# Side-chain swaps in a nanobody against zeta toxin

The starting design was a nanobody that laid its CDR3 along a strand of zeta toxin from Actinomycetes. Every structure and change in binding described here was computed, not measured.

Target: MTAVLNTQTTAVRVKPRSLVVLAGIPGAGKTTLLTRLDADEPVTVLDSDQVRMWLEPRVRLPYKYWRVLVHLTHRLRVFWSALFCAGLLVVHEPSTRPGTRFMLVLAGLLSGRSRHFLWLDASAAQALDGQIARRRVVRTHAFERHVRRGTSMRAQFESGWVPFGFSGVTLLTRAGTSGGLRIMVS

Starting nanobody: QVQLVESGGALVQPGGSLRLSCAASGFTLSIPTMRWYRQAPGKEREWVAGINIPDGTTSYEDSVKGRFTISRDDARNTVYLQMNSLKPEDTAVYYCAASTLIRGITMKLLIYWGQGTQVTVSS

Folding the sequences together gives this model.
Amino acid sequence: MTAVLNTQTTAVRVKPRSLVVLAGIPGAGKTTLLTRLDADEPVTVLDSDQVRMWLEPRVRLPYKYWRVLVHLTHRLRVFWSALFCAGLLVVHEPSTRPGTRFMLVLAGLLSGRSRHFLWLDASAAQALDGQIARRRVVRTHAFERHVRRGTSMRAQFESGWVPFGFSGVTLLTRAGTSGGLRIMVS
Amino acid sequence: QVQLVESGGALVQPGGSLRLSCAASGFTLSIPTMRWYRQAPGKEREWVAGINIPDGTTSYEDSVKGRFTISRDDARNTVYLQMNSLKPEDTAVYYCAASTLIRGITMKLLIYWGQGTQVTVSS
């Protein structure tokens, strides 16, 4: 028995310079997957947590007072990167509201980038286990809201739905991405 | 300066074997993944094989499984591609690639490419 039998890598095909959205409920494994990302173009990965972590030692107020600044800055970074960064642009979103999806579609349209949606599916149990392993457990009612939204999103994707303004959707599983994610440009 | 230098490309007969080498130099960061790609004339570049340097996990494109083996020599910072049972369809320029993840305010995956080495399989 070899370790090779326990790892799988999912390959996704996108057009050059695509804007790729990686979404899923908290604890689904998105951050870990991004550390195992492989591609045949350079990749820029954007996440609002990057802005938050940069600002946190510089702002002496509770996060709730500057949360809007973080999200506005993140959106500006997405637009700027969509226009000027080479290669693929991957935007990490915990779950997608219609307004967030609209912003991403607009950024792609203005920059001439095709848009592809990746949903990392996880059961509520898998997601909770992931949060516990990272010692980052969200409040119970917030987690339940994420699970309900995620279940709705999965059902829609299984019915063939593609979010408006995206060229395609790929459902990813924890098992199918245990070895990582490969983005192939064609 | 990061450099990848491929070597070992040659003309071989169908059924023959060949070993490609990829020597890496100039890296100041860990290289988590090394890969081989190939590009035949008039075709898009395709992934052939890869090795995750930290744990040694290897992976292969379906058409080369069982014929090609990727391996490494950490002492020489070199990755090898052993190609057996070569077919005319394997004729291509073979490229070595390395990727590294840079963390900061923006996370970036950087890809470094070698110059390529020609492999020709013909009778």

Numbering is sequential along each chain, with no antibody scheme. The binder's Met107 and Leu109 paired backbone to backbone with target Val45 and Val43. Nearby, binder Ile105 leaned on target Trp54, and binder Arg35 formed a salt bridge with target Asp38.

## T58V + T106S + K108R

Thr58 in CDR2 grazed target Val4, while Thr106 and Lys108 in CDR3 hydrogen-bonded to target Arg77 and Thr44. The variant was predicted to bind more weakly. It could not be placed reliably, and no single swap could be blamed.

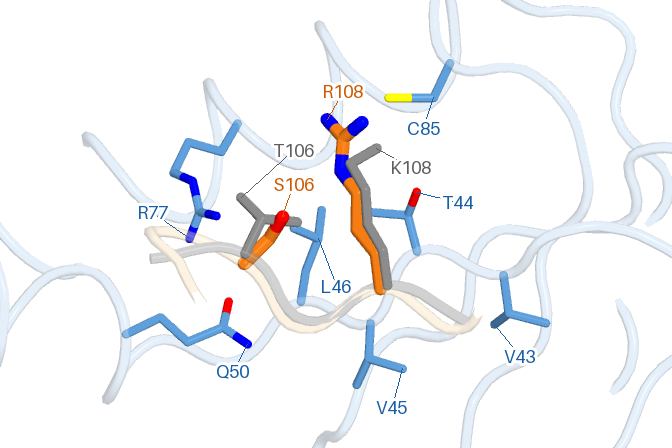
T106S and K108R near target Thr44 and Arg77, with old side chains gray, new ones orange and target residues blue. Throughout, dashed lines are the polar contacts of just the one model drawn; the text counts only contacts that most of the models share.

## T33Y

Thr33 in CDR1 just reached target Asp38. Tyrosine was expected to hurt badly. No dependable pose emerged, perhaps because the ring was too large for the space beside the aspartate.

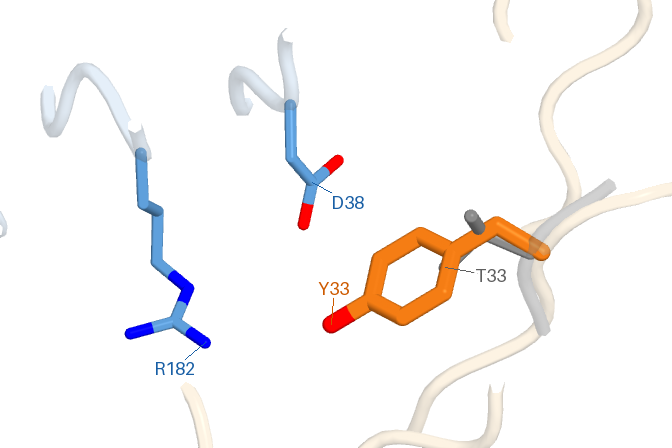
T33Y laid onto the earlier design's pose, with target Asp38 and Arg182.

## I105L + I111T

In CDR3, Ile105 lay against target Trp54 with its backbone bonded to Arg77, and Ile111 rested on target Ala39. Predicted binding became much weaker. With the pose uncertain, the two swaps could not be separated, though polar threonine may have cost hydrophobic packing.

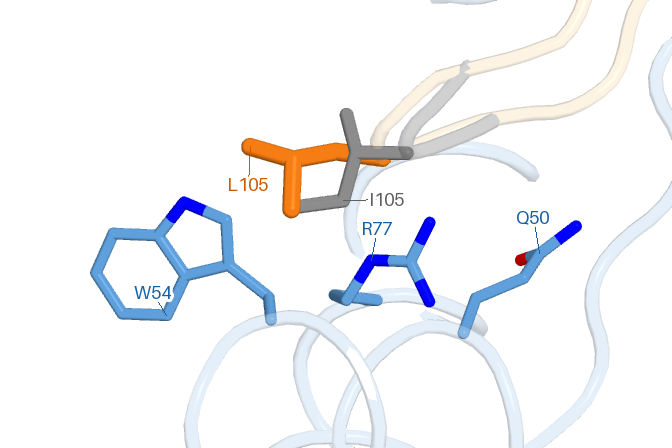
I105L with target Gln50, Trp54 and Arg77.

## T58R + R103S + L109K

Thr58 and CDR3's Arg103 brushed target Val4 and Thr35, whereas Leu109 nestled among target Leu37, Asp38 and Val43. These swaps were predicted to weaken binding greatly. No clear pose resulted; putting a charge into leucine's largely nonpolar seat was a plausible cause.

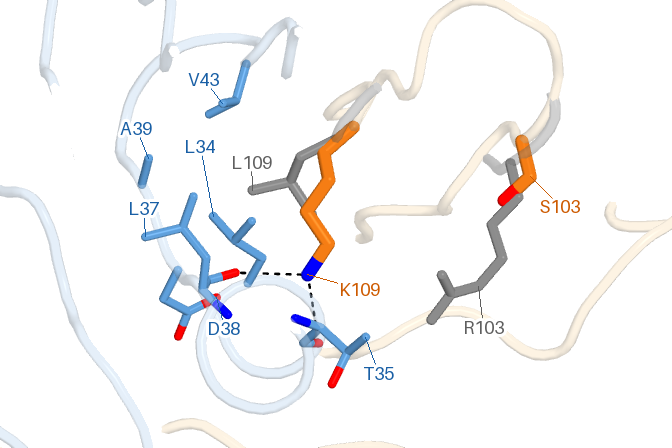
L109K and R103S with target Thr35, Leu37, Asp38 and Val43.

## T106V + I111V

Thr106 hydrogen-bonded to target Arg77, and Ile111 touched target Ala39. Predicted binding was essentially unchanged. Val106 only skimmed its neighbors and Val111 settled against target Glu41, suggesting that the threonine's hydrogen bond was dispensable.

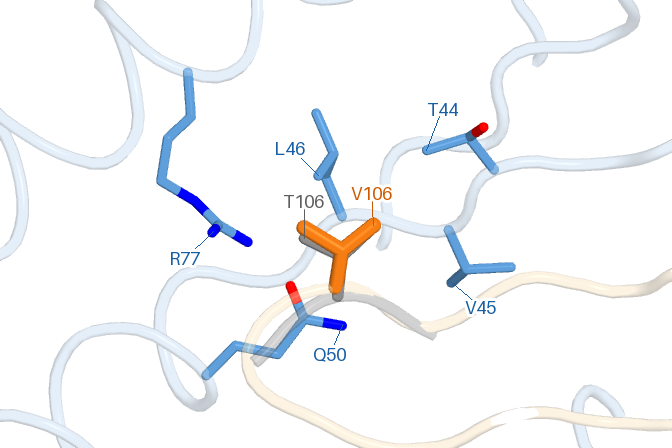
T106V with target Thr44, Leu46 and Arg77.

## T57L + T106S + L109V

Thr57 in CDR2 grazed target Thr7, Thr106 bonded to target Arg77, and Leu109 sat between target Leu37 and Val43. The variant was predicted to bind far more weakly. Its placement was unresolved, but valine may have been too short to fill leucine's space.

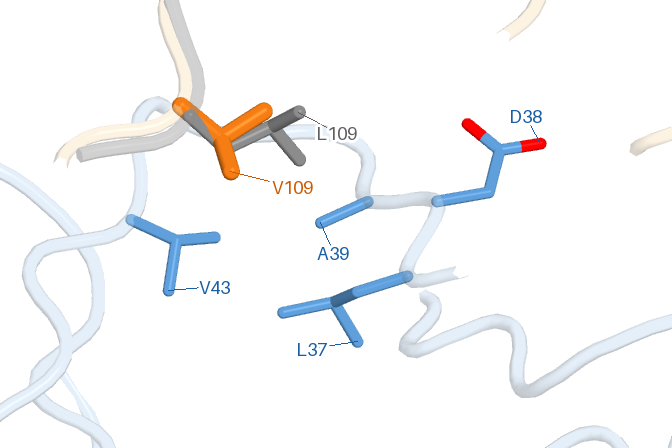
L109V with target Leu37, Asp38, Ala39 and Val43.

## S59Q + T106N + L109V

Ser59 in CDR2 had no stable partner; Thr106 and Leu109 made the contacts just described. This combination, too, was expected to hurt severely, and it gave no trustworthy pose. The recurrence of L109V cast suspicion on it, although position 106 also changed both times.

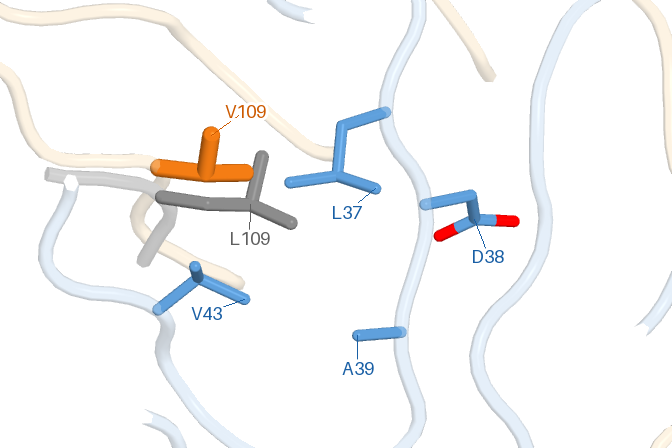
L109V beside target Leu37, Asp38 and Val43.

## R103I

Arg103 lightly touched Thr35 on a target helix. Isoleucine was expected neither to help nor to hurt. It found no lasting contact, so this side chain probably contributed little. The starting design remained the best design so far.

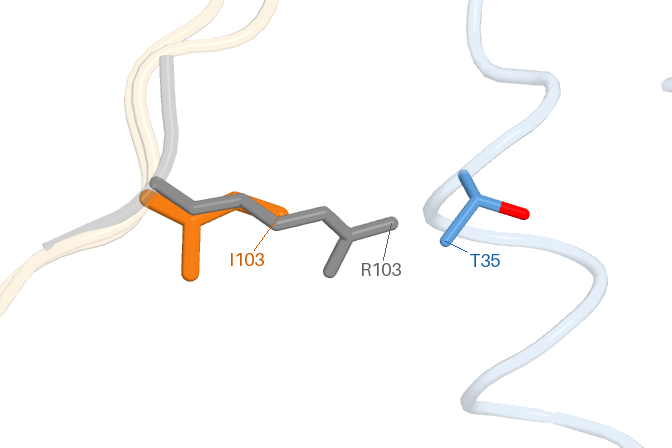
R103I with target Thr35.

## N52R

Asn52 in CDR2 made no consistent contact. Arginine was predicted to strengthen binding, and this became the best design so far. Arg52 lay against target Arg36, and binder Ser99 gained a hydrogen bond to target Asp38. Arginines can stack despite their like charges, and the added contacts apparently outweighed the repulsion.

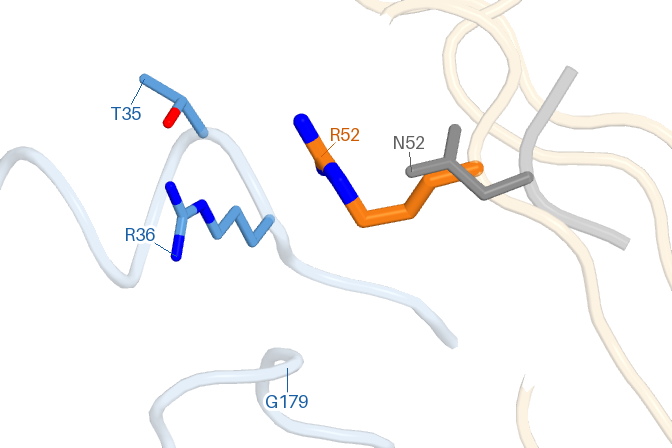
N52R with target Thr35, Arg36 and Gly179.

## K108Q + I111N

Lys108 bonded to target Thr44, and Ile111 now rested on Glu41 in a target loop. The pair was predicted to weaken binding. Asn111 hydrogen-bonded to the backbone of target Ala39 and Glu41, but Gln108 kept only glancing contacts. Binder Ser99 and Leu109 also lost hold of target Asp38 and Leu37, respectively. The new polar bonds seemingly did not repay those losses.

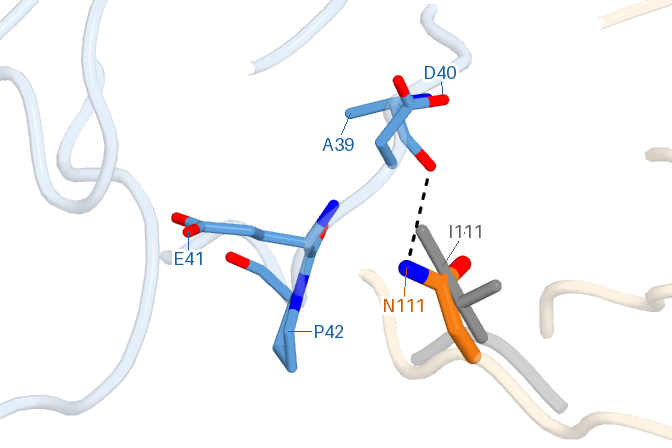
I111N with target Ala39 through Pro42.

## T33S + T58I + I111V

Thr33 grazed target Asp38, Thr58 had no steady partner, and Ile111 lay on target Glu41. The variant was predicted to bind more tightly, and all three swaps were carried forward. Ser33 hydrogen-bonded to Asp38 as binder Ser99 let go. Binder Arg52 gained a salt bridge to the same aspartate and a bond to target Arg36's backbone. Ile58 stayed free and Val111 kept the Glu41 contact, so the gain plausibly arose around Asp38, though no swap was isolated.

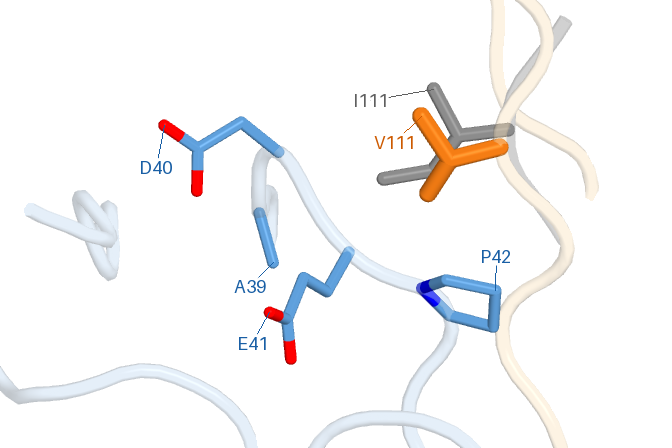
I111V with target Ala39, Asp40, Glu41 and Pro42.

## T106P

Thr106 still bonded to target Arg77. Proline left predicted binding about level and was not kept. It packed against target Thr44 and Leu46, while binder Ile105 traded its Arg77 bond for contact with target Gln50, and binder Ser99 regained Asp38. Gains and losses probably canceled.

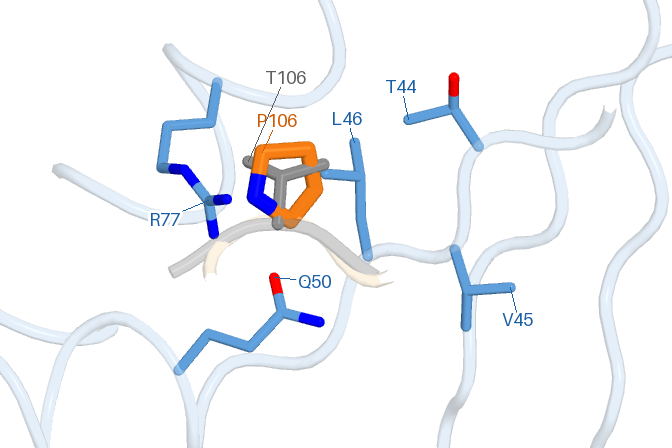
T106P with target Thr44, Leu46, Gln50 and Arg77.

## S33T + T57V + I105L

Ser33 bonded to target Asp38, Thr57 had no regular contact, and Ile105 leaned on target Trp54. Little change in binding was predicted, so the best design so far stood. Leu105 preserved isoleucine's contacts and Val57 brushed target Thr7, but Asp38 lost its bond to binder position 33 and its salt bridge to Arg52. The contacts did not explain why that cost so little.

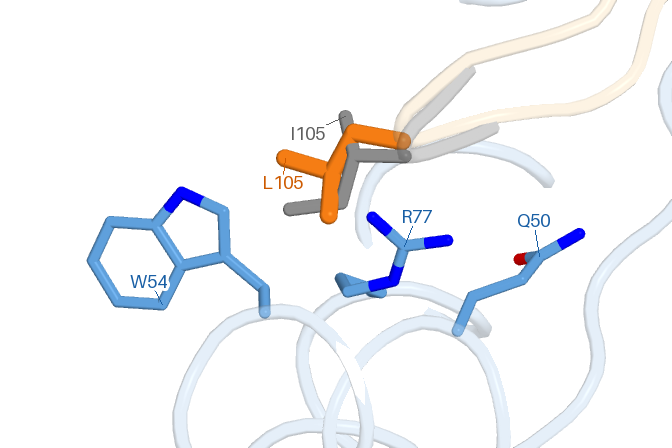
I105L beside target Gln50, Trp54 and Arg77.

## R103H + L109M

Arg103 skimmed target Thr35, and Leu109 contacted target Leu37, Asp38 and Val43. Together the swaps were expected to hurt. His103 found no stable partner, while Met109 kept the backbone pairing but exchanged Leu37 for target Ala39. Since isoleucine had been tolerated at 103, a poorer fit of unbranched methionine seemed the likelier cause.

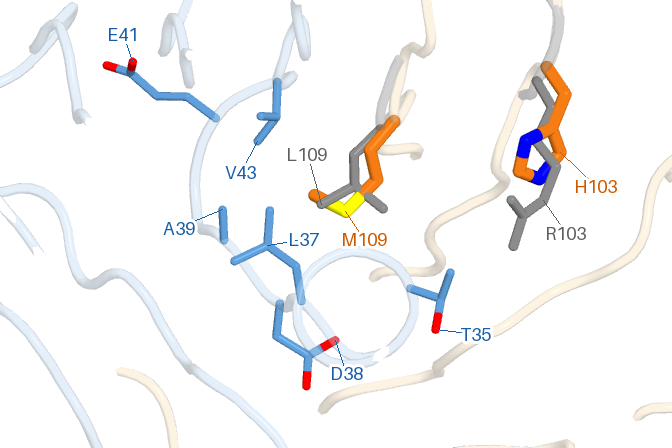
L109M and R103H with target Thr35, Leu37, Ala39 and Val43.

## V111Y

Val111 sat against target Glu41. Tyrosine was predicted to weaken binding sharply. No reliable complex emerged; the ring probably could not fit against a loop that had accommodated valine and isoleucine.

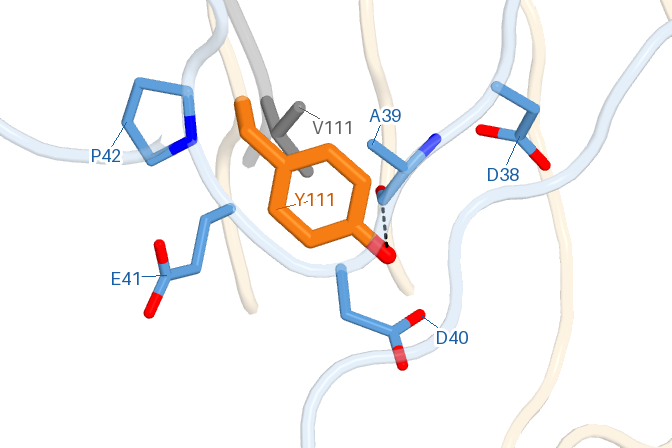
V111Y with target Asp38 through Pro42.

## P32N + I105L

Pro32 in CDR1 had no persistent contact, while Ile105 engaged target Trp54 and Arg77. Tighter binding was predicted, and both swaps were kept. Asn32 just reached target Thr35, and Leu105 reproduced isoleucine's contacts. Binder Ser99 regained target Asp38, but Arg52 lost its salt bridge and sat near target Arg36's charge again, and Leu109 slipped off target Leu37. These shifts did not clearly explain the gain; removing proline may have let CDR1 relax.

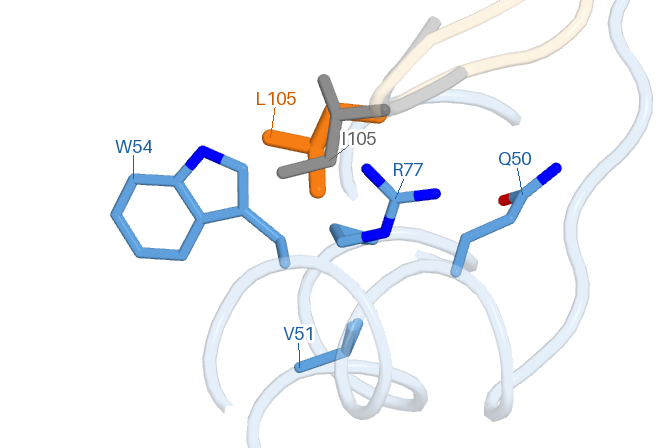
I105L with target Gln50, Val51, Trp54 and Arg77.

## The design with P32N + T33S + N52R + T58I + I105L + I111V

That variant was the best overall. Its interface was confidently modelled, and it was predicted to bind far more tightly than the starting design.

Final nanobody: QVQLVESGGALVQPGGSLRLSCAASGFTLSINSMRWYRQAPGKEREWVAGIRIPDGTISYEDSVKGRFTISRDDARNTVYLQMNSLKPEDTAVYYCAASTLIRGLTMKLLVYWGQGTQVTVSS

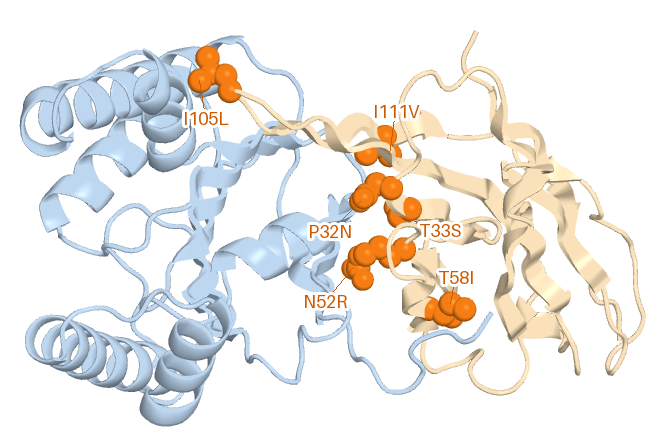
The whole final complex, target pale blue and binder pale orange, with side chains that differ from the start as orange spheres.

The predictions favored a CDR3 paired with the target's Val43–Val45 strand through Met107, which was never varied, and Leu109. Every variant replacing Leu109 or Lys108 fared worse, although each carried other swaps. Position 105 suited leucine or isoleucine against target Trp54, and position 111 suited valine or isoleucine against target Glu41. Positions 103 and 106 were more forgiving, accepting isoleucine at the first and valine or proline at the second.

Around target Asp38, the predictions favored polar binder partners: Arg35 for a salt bridge, small hydroxyl side chains at 33 and 99, and arginine at 52 reaching the neighboring target Arg36. They argued most directly against tyrosine at 33 or 111 and, less certainly, against polar residues at 111 and shorter, charged or unbranched ones at 109.